The target is a UPF0506 domain-containing protein from Paragonimus.

Target sequence: MMTGCVIFWSVLLLLTVKEARADDCKEVGEICDGTVFNRCCGELRCQRTFTSRGTCRQCIANGYLCGTDSHCCSKNCYFFQCRS

Starting nanobody, numbered sequentially along the chain: EVQLLESGGGLVQPGGSLRLSCAASGRTFSLALMGWFRQAPGKGREFVATIIWINGSTYYGDSVKGRFTISRDNSKNTAYLQMNSLRAEDTAVYYCAAWSLRDADNPGGDLYQYWGQGTQVTVSS

Modelled complex:
């Protein structure tokens, strides 16, 4: 009786983790926020600022938040902002 | 490879204050940003505040600017969120998040890569 309940909860947890990971990437132009819960599909990047949500793009435009040069359409990330 | 541990949440009256802590451990040498998001029941995660690790520059969401202050303690690899003048609408689970330059070129490297488990803040009479 008790063993069955424990096994049931464990299986349910594994299933929910799998489905959460599978469902929810955002396509070009869809809203993202820099979290895994609203992540962009594939190699798309979230074009956002520190304080606001953004949209998924193939590369990040000047003035938007970046972490490395490869994020930017310009290939130039200076102090967390894409620049030309 | 970075673990974040939040603490300091709880129940507080409107107008009160709380201080949240987020301790980073593991491979912390390449952390660039630490910050806070919050999520109220039935809502998406909302940006609260972030601090740039190297120079201490801070950014705040509009709903908390002037009431919340983010800071850091270099010796402890810890970020703090001082929450003053709390209101019922501040009730949420508060999540610490971090962004590492080490992982920036990977898929998803434009995301906050590391997240804490969350700490509940409840503002109620």
């Amino acid at each position: 009786m008790m063993t069955g309940c424990v096994i049931f909860w464990s299986v349910l947890l594994l299933l929910t983790v799998k489905e959460a990971r599978a469902d929810d990437c955002k396509e070009v132009g869809e809203i993202c926020d820099g979290t895994v819960f609203n992540r962009c599909c594939g190699e798309l990047r979230c074009q956002r600022t520190f304080t606001s949500r953004g949209t998924c793009r193939q590369c990040i435009a000047n003035g938007y938040l970046c972490g490395t040069d490869s994020h930017c359409c310009s290939k130039n990330c200076y102090f967390f902002q894409c620049r030309s | 490879e970075v673990q974040l541990l939040e603490s300091g949440g709880g129940l507080v009256q409107p107008g009160g204050s709380l201080r949240l802590s987020c301790a980073a451990s593991g491979r912390t040498f390449s952390l660039a940003l630490m910050g806070w998001f919050r999520q109220a029941p039935g809502k998406g995660r909302e940006f609260v505040a972030t601090i740039i690790w190297i120079n201490g520059s801070t950014y705040y969401g509009d709903s908390v600017k002037g009431r919340f202050t983010i800071s850091r303690d270099n010796s402890k690899n810890t970020a703090y969120l001082q929450m003053n003048s709390l209101r019922a609408e501040d009730t949420a689970v508060y999540y610490c998040a971090a962004w590492s330059l080490r992982d920036a070129d990977n898929p998803g490297g434009d995301l906050y890569q590391y997240w804490g488990q969350g700490t509940q803040v409840t503002v109620s009479s």

All structures and binding changes here are computed rather than measured, and reflect how a structure prediction model rates each variant's interface.

## Trial 1: I52L, S100N and N106G

In the variant carrying I52L, S100N and N106G, the binder's predicted hold on the target is stronger than in the starting design. In CDR2, L52 keeps the isoleucine's packing against target F50 and F80 but lets go of F79. In CDR3, N106 only grazes target R45, whereas G106 forms a backbone hydrogen bond to it, perhaps because glycine lets the loop bend more freely. Position 100 makes no steady contact before or after. No single mutation can take the credit, and all three are carried forward.

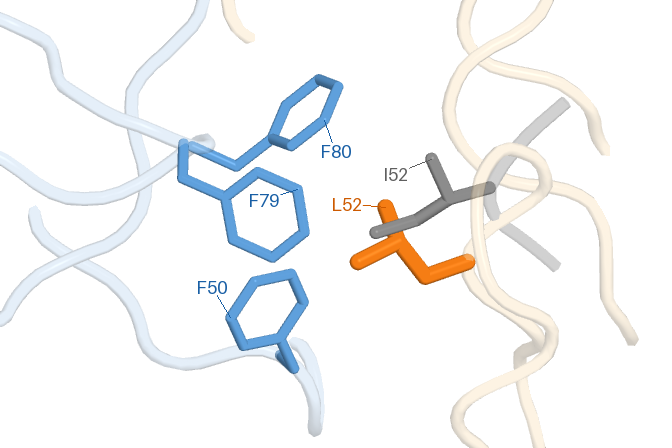
I52L near target F50, F79 and F80, with the old side chain in gray, the new one in orange and target residues in blue. Here and below, any dashes link polar atoms that lie close in one sampled model; only those that persist from model to model count as bonds in the text.

## Trial 2: Y112N

If Y112N is introduced into the best design so far, binding is predicted to weaken sharply. Y112, in CDR3, makes a backbone-to-backbone hydrogen bond with target G34. Asparagine could in principle make the same bond, yet the variant cannot be placed reliably on the target. The contacts do not explain this loss, and the tyrosine stays.

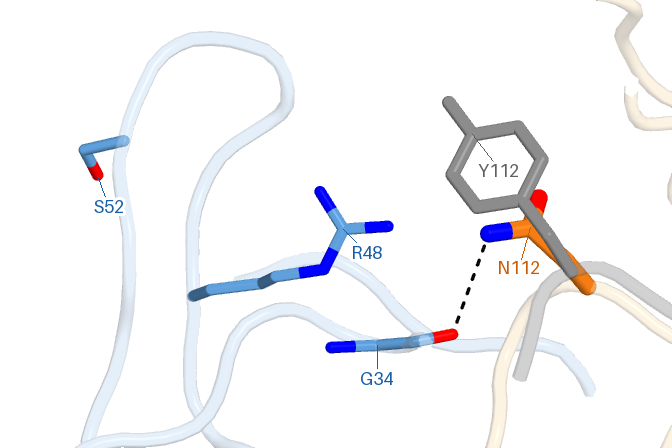
Y112N, shown with target G34, R48 and S52.

## Trial 3: L52Y, Y59F and D110E

In silico, L52Y, Y59F and D110E together should greatly lower affinity. Beforehand, CDR2 residues L52 and Y59 both rest against target F50, while D110 in CDR3 lies against target R45 and hydrogen bonds with C46 and R48. Afterward, no dependable binding mode emerges. Glutamate keeps the charge, but its extra carbon could misalign the bond to the C46 backbone. The CDR2 mutations may equally be responsible, and all three are dropped.

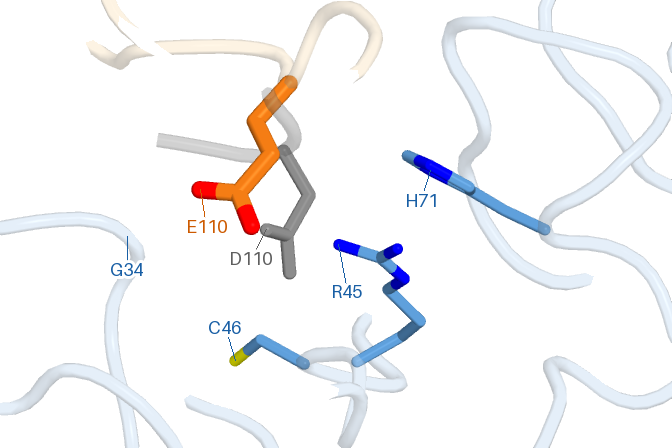
D110E among target G34, R45, C46 and H71.

## Trial 4: W99Y

With W99Y, the binder's predicted affinity falls steeply. W99 in CDR3 lies across target L65, C66 and G67, and with tyrosine there the complex becomes uncertain. Aromatic character alone seems insufficient: the broad double ring of tryptophan probably covers this stretch in a way that a single ring cannot. W99 is retained.

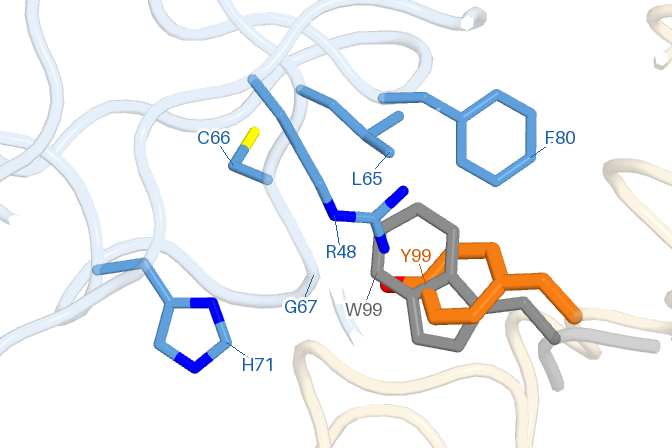
W99Y beside target L65, C66, G67 and H71.

## Trial 5: Y112Q

In the Y112Q variant, the binder's modelled grip is far weaker. Glutamine is longer than asparagine, but it too leaves the binder without a trustworthy placement. Since Y112 meets target G34 through its backbone, its ring may matter indirectly, by holding CDR3 in shape. The mutation is discarded.

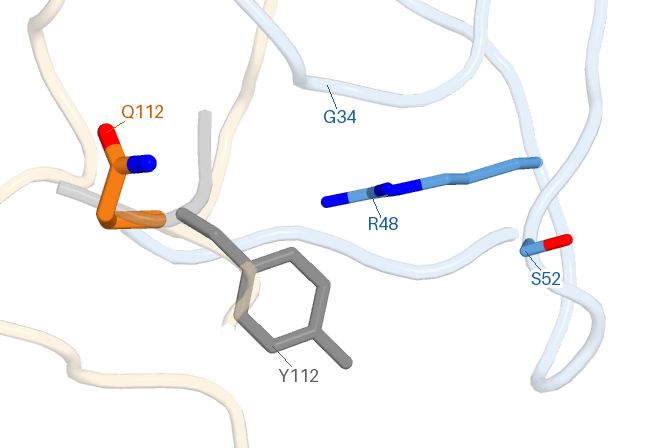
Y112Q, shown with target G34, R48 and S52.

## Trial 6: D105Q

If D105Q is introduced, binding is expected to weaken. D105 in CDR3 hydrogen bonds to target T68, while Q105 merely brushes G67 and T68. Elsewhere, binder L111 loses contact with target V36, and binder Y59 gains contact with target T51. A short, charged carboxylate appears to suit the threonine better than a longer, neutral amide, and D105 stays.

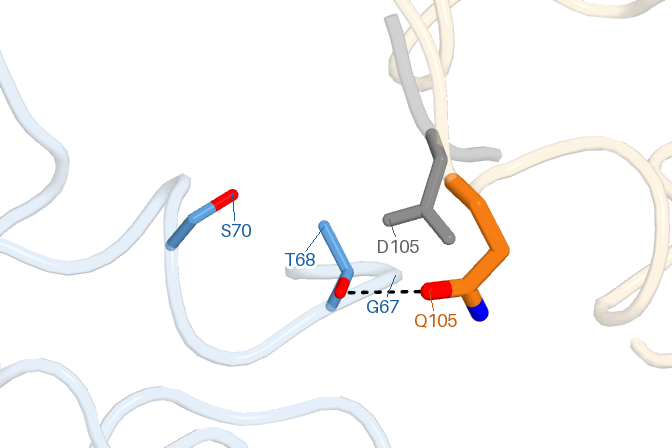
D105Q next to target G67, T68 and S70.

## Trial 7: L111F and Q113N

In silico, L111F with Q113N should raise affinity substantially. In CDR3, L111 sits against target G34, T35 and V36, and F111 keeps these contacts while also reaching R39. A flat ring can lie along an arginine side chain, which may be part of the benefit. Binder framework residue D62 also gains a salt bridge with target R53, while binder A104 loses its packing against target G67.

Position 113 has no steady contact in either form, though an indirect contribution is possible. Both mutations join the best design so far.

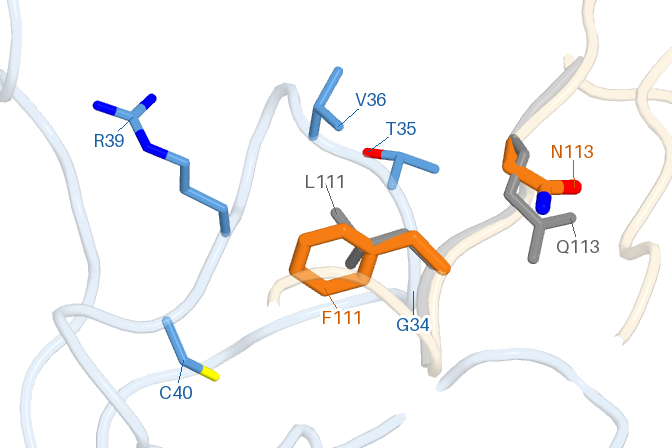
L111F and Q113N with target G34, T35, V36, R39 and C40.

## Trial 8: D110L and F111L

With D110L and F111L, computed affinity drops sharply. Leucine at 110 has no side-chain oxygen to bond with the backbone of target C46, and leucine at 111 removes the ring that reaches target R39. The variant has no reliable bound arrangement. Earlier designs dock with L111, which points toward D110L as the more damaging change, although it is not tested alone. Neither is kept.

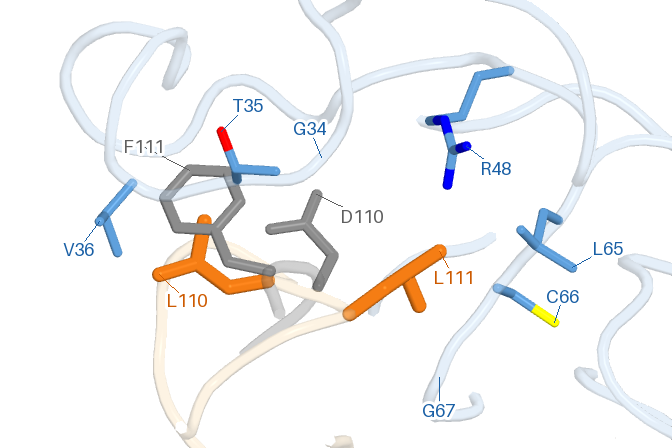
D110L and F111L near target G34, T35, V36, R48 and C66.

## Trial 9: L33I, L52I and F111L

In the variant with L33I, L52I and F111L, the predicted hold on the target is weaker. Residue 33 in CDR1 switches from target F50 to L65, while I52 still touches target F50 and F80. L111 retains target G34 but gives up T35, V36 and R39. Binder D62 loses its salt bridge, although binder G106 recovers a backbone bond to target R45 that is absent from the best design so far. Thinner packing at 111 is a plausible cause, but is not isolated. The set is rejected.

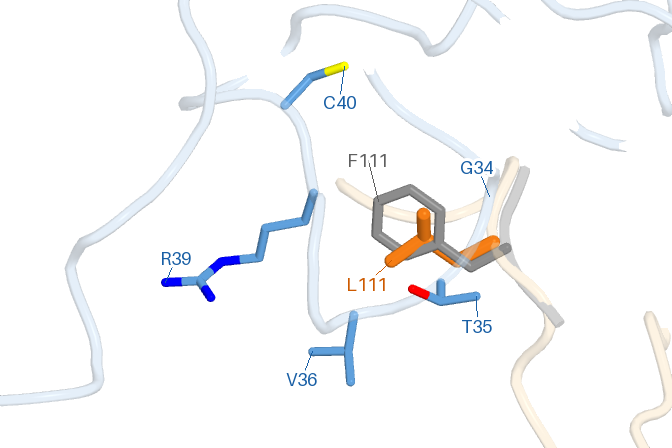
F111L with target G34, T35, V36, R39 and C40.

## Trial 10: L52F, A104F and G109I

If L52F, A104F and G109I are introduced, modelled binding becomes much weaker. Each adds bulk close to the target: L52 lies against target F50 and F80, the A104 backbone bonds to target H71, and G109 skims target R45 and H71. Crowding is a reasonable guess, but the new complex is too uncertain to show where. None is carried forward.

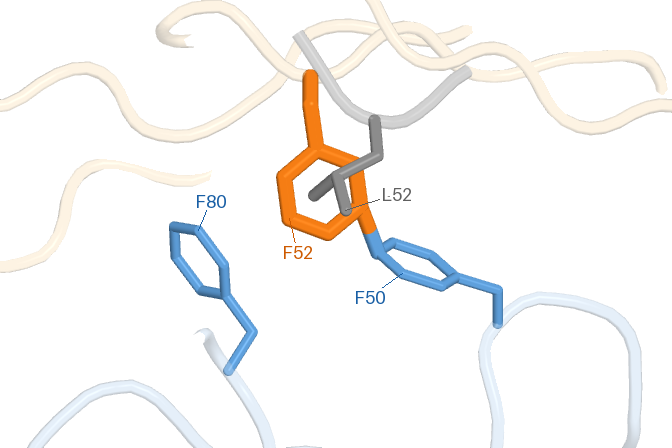
L52F beside target F50 and F80.

## Trial 11: F111H

With F111H, the predicted affinity rises. H111 packs against target G34, T35 and R39, giving up the phenylalanine's contact with V36, and binder G106 regains its backbone hydrogen bond to target R45. Histidine preserves a flat ring but is smaller and more polar, which may suit a patch bordered by threonine and arginine and let CDR3 settle. This variant becomes the best design so far.

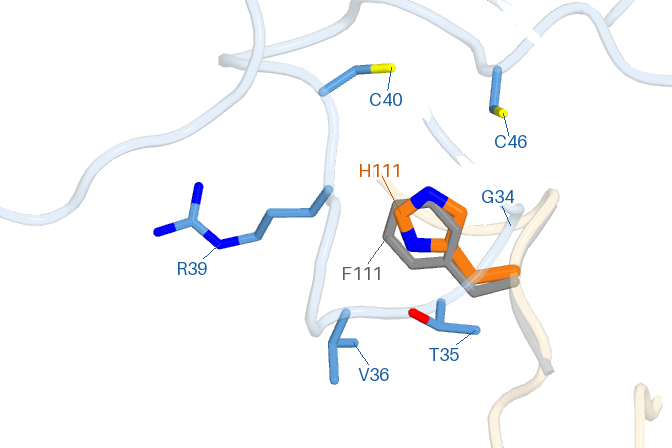
F111H among target G34, T35, V36 and R39.

## Trial 12: G109K and Y112N

In the variant with G109K and Y112N, the computed hold is far weaker. G109 lightly touches target R45 and H71, so lysine would bring bulk and positive charge near an arginine. No credible pose remains in which to check this, or the bond from residue 112 to target G34. Y112N is already damaging alone, so the result says little about G109K. Both are dropped.

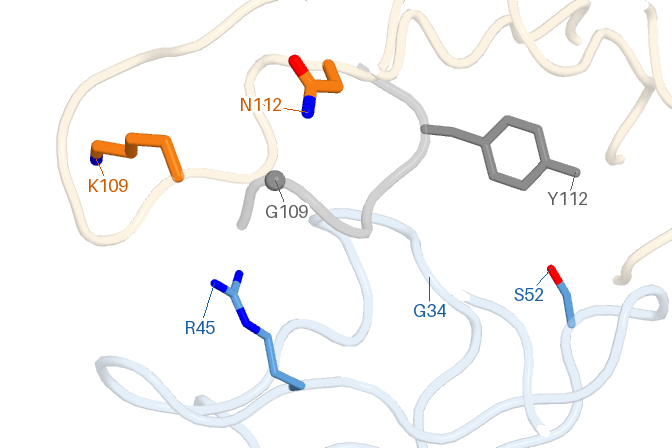
G109K and Y112N overlaid on the earlier design's pose, with target G34, R45 and S52.

## Trial 13: L52I, W99E and D110T

If L52I, W99E and D110T are introduced, binding is predicted to weaken greatly. I52 still meets target F50 and F80, but the binder shifts. E99 trades the tryptophan's packing against target L65, C66, G67 and H71 for a salt bridge with R48. T110 makes only glancing contacts, losing the aspartate's salt bridges to target R45 and R48 and its hydrogen bonds. Binder L101, A104 and D105 lose contacts too. The new charge pair apparently cannot offset this wider loosening of CDR3, and the mutations are discarded.

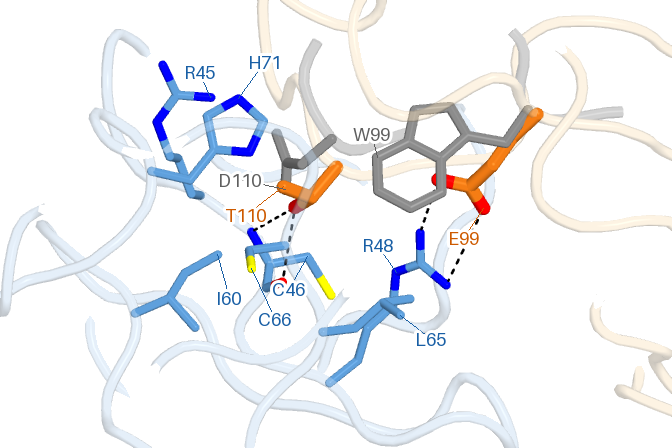
W99E and D110T near target R45, C46, R48, L65, C66 and H71.

## Trial 14: L52I, A104S and Y112Q

In silico, L52I, A104S and Y112Q should lower affinity by a wide margin. A104 rests against target T68 and bonds through its backbone to H71, but the variant's placement is too doubtful to show whether serine does the same. Y112Q could account for the whole loss, given its effect alone. The best design so far is unchanged.

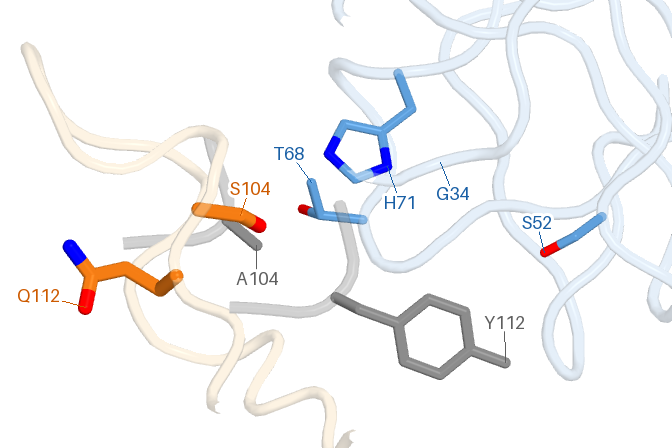
A104S and Y112Q overlaid on the earlier design's pose, with target G34, S52, T68 and H71.

## Trial 15: L52V, A104D and Y112D

With L52V, A104D and Y112D, expected affinity falls a long way. Valine shortens the side chain facing target F50 and F80, D104 brings a charge beside target T68, and D112 removes the tyrosine ring. No convincing complex results. The earlier losses at 112 make that position the leading suspect, and none of the three is kept.

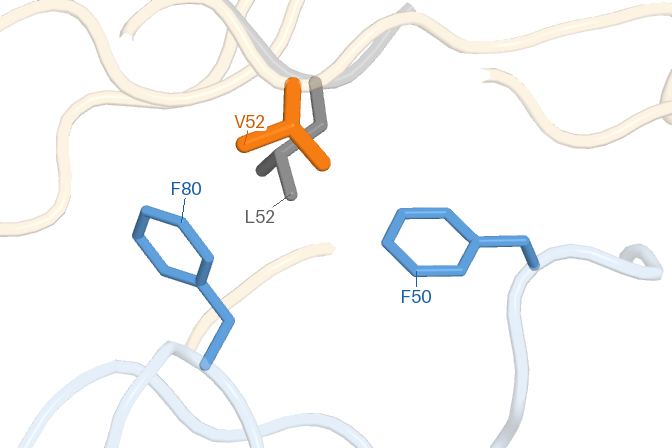
L52V beside target F50 and F80.

## Trial 16: Y112A

In the Y112A variant, the binder's predicted hold is much weaker. Alanine has the backbone groups needed to bond with target G34 and adds no polar side chain, yet the binder again finds no clear seat. That asparagine, glutamine and alanine all fail suggests that the problem is the missing tyrosine, whatever the replacement's polarity. Y112 remains.

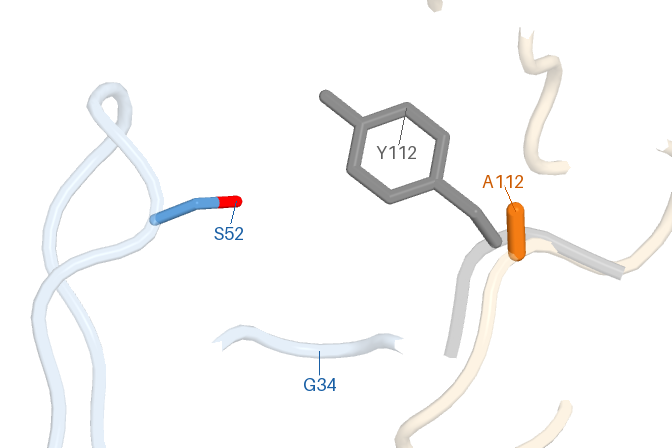
Y112A overlaid on the earlier design's pose, with target G34 and S52.

## Trial 17: L33V, N55E and G109P

If L33V, N55E and G109P are introduced, binding is expected to weaken severely. L33 leans on target F50, N55 in CDR2 just reaches target F79, and G109 brushes target R45 and H71. Valine may fall short, glutamate puts a charge near a hydrophobic ring, and proline restricts the backbone. Without a reliable structure or single mutants, these explanations cannot be separated. All three mutations are set aside.

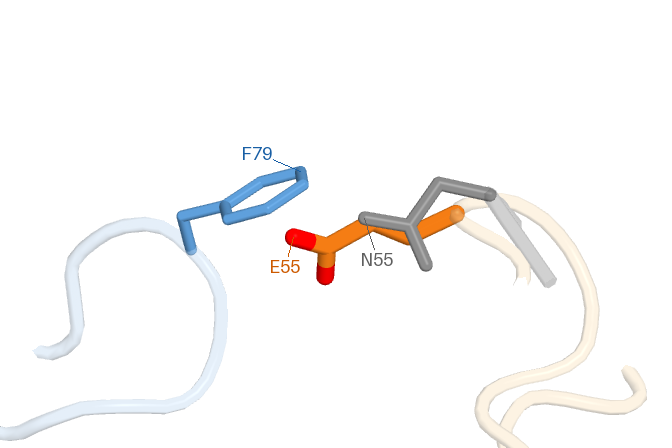
N55E overlaid on the earlier design's pose, with target F79.

## Trial 18: A104I and G108N

In silico, A104I with G108N should reduce affinity sharply. A104 fits against target T68 and bonds to H71, while G108 grazes target R45. Enlarging both leaves the binding mode unresolved, possibly because this part of CDR3 needs small residues to fold close to the target. Neither mutation is kept.

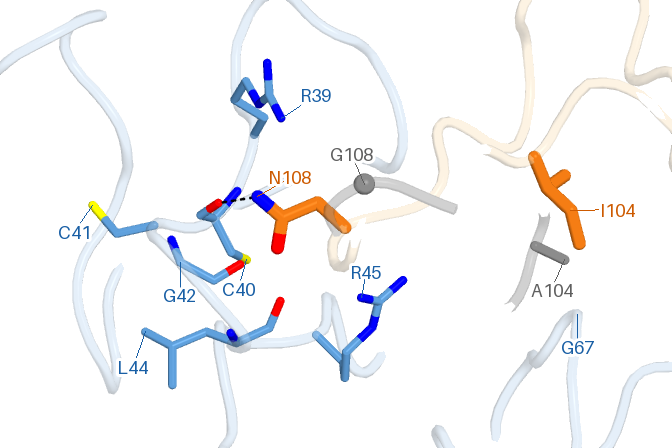
A104I and G108N, shown with target R39, G42, R45 and G67.

## What this target wants

The best design overall comes from trial 11. It carries I52L, S100N, N106G, L111H and Q113N, has a confidently modelled interface, and is predicted to bind far better than the starting nanobody.

Final sequence: EVQLLESGGGLVQPGGSLRLSCAASGRTFSLALMGWFRQAPGKGREFVATILWINGSTYYGDSVKGRFTISRDNSKNTAYLQMNSLRAEDTAVYYCAAWNLRDADGPGGDHYNYWGQGTQVTVSS

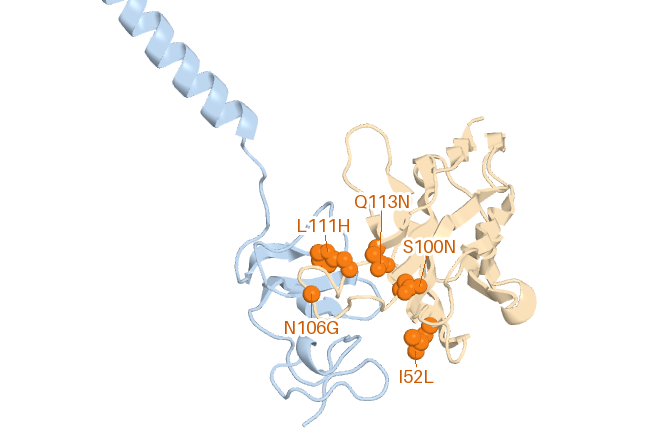
The final complex, with the target in pale blue, the binder in pale orange and side chains that differ from the start as orange spheres.

The predictions favor an interface led by CDR3. They call for tryptophan at binder position 99 to cover target L65, C66, G67 and H71, and aspartate at 105 to hydrogen bond with target T68 and S70. Aspartate at 110 pairs with target R45 and R48 and bonds to the C46 backbone; every variant replacing it fares much worse, though each also carries other mutations. At 111, a flat ring against target G34, T35 and R39 appears best, with histidine ahead of phenylalanine. Tyrosine is favored at 112 even though its steady contact uses only the backbone.

Around this core, the target's F50, F79 and F80 are met by hydrophobic and aromatic binder residues: A32, L33, L52, I54 and Y59. The binder's framework adds packing through F37, R45, F47 and W115, and a salt bridge from D62 to target R53.

The predictions argue most directly against swapping W99 for tyrosine, D105 for glutamine, or Y112 for a small or polar non-aromatic residue. They also discourage replacing D110 or enlarging A104, G108 and G109, although that evidence comes only from combined mutations.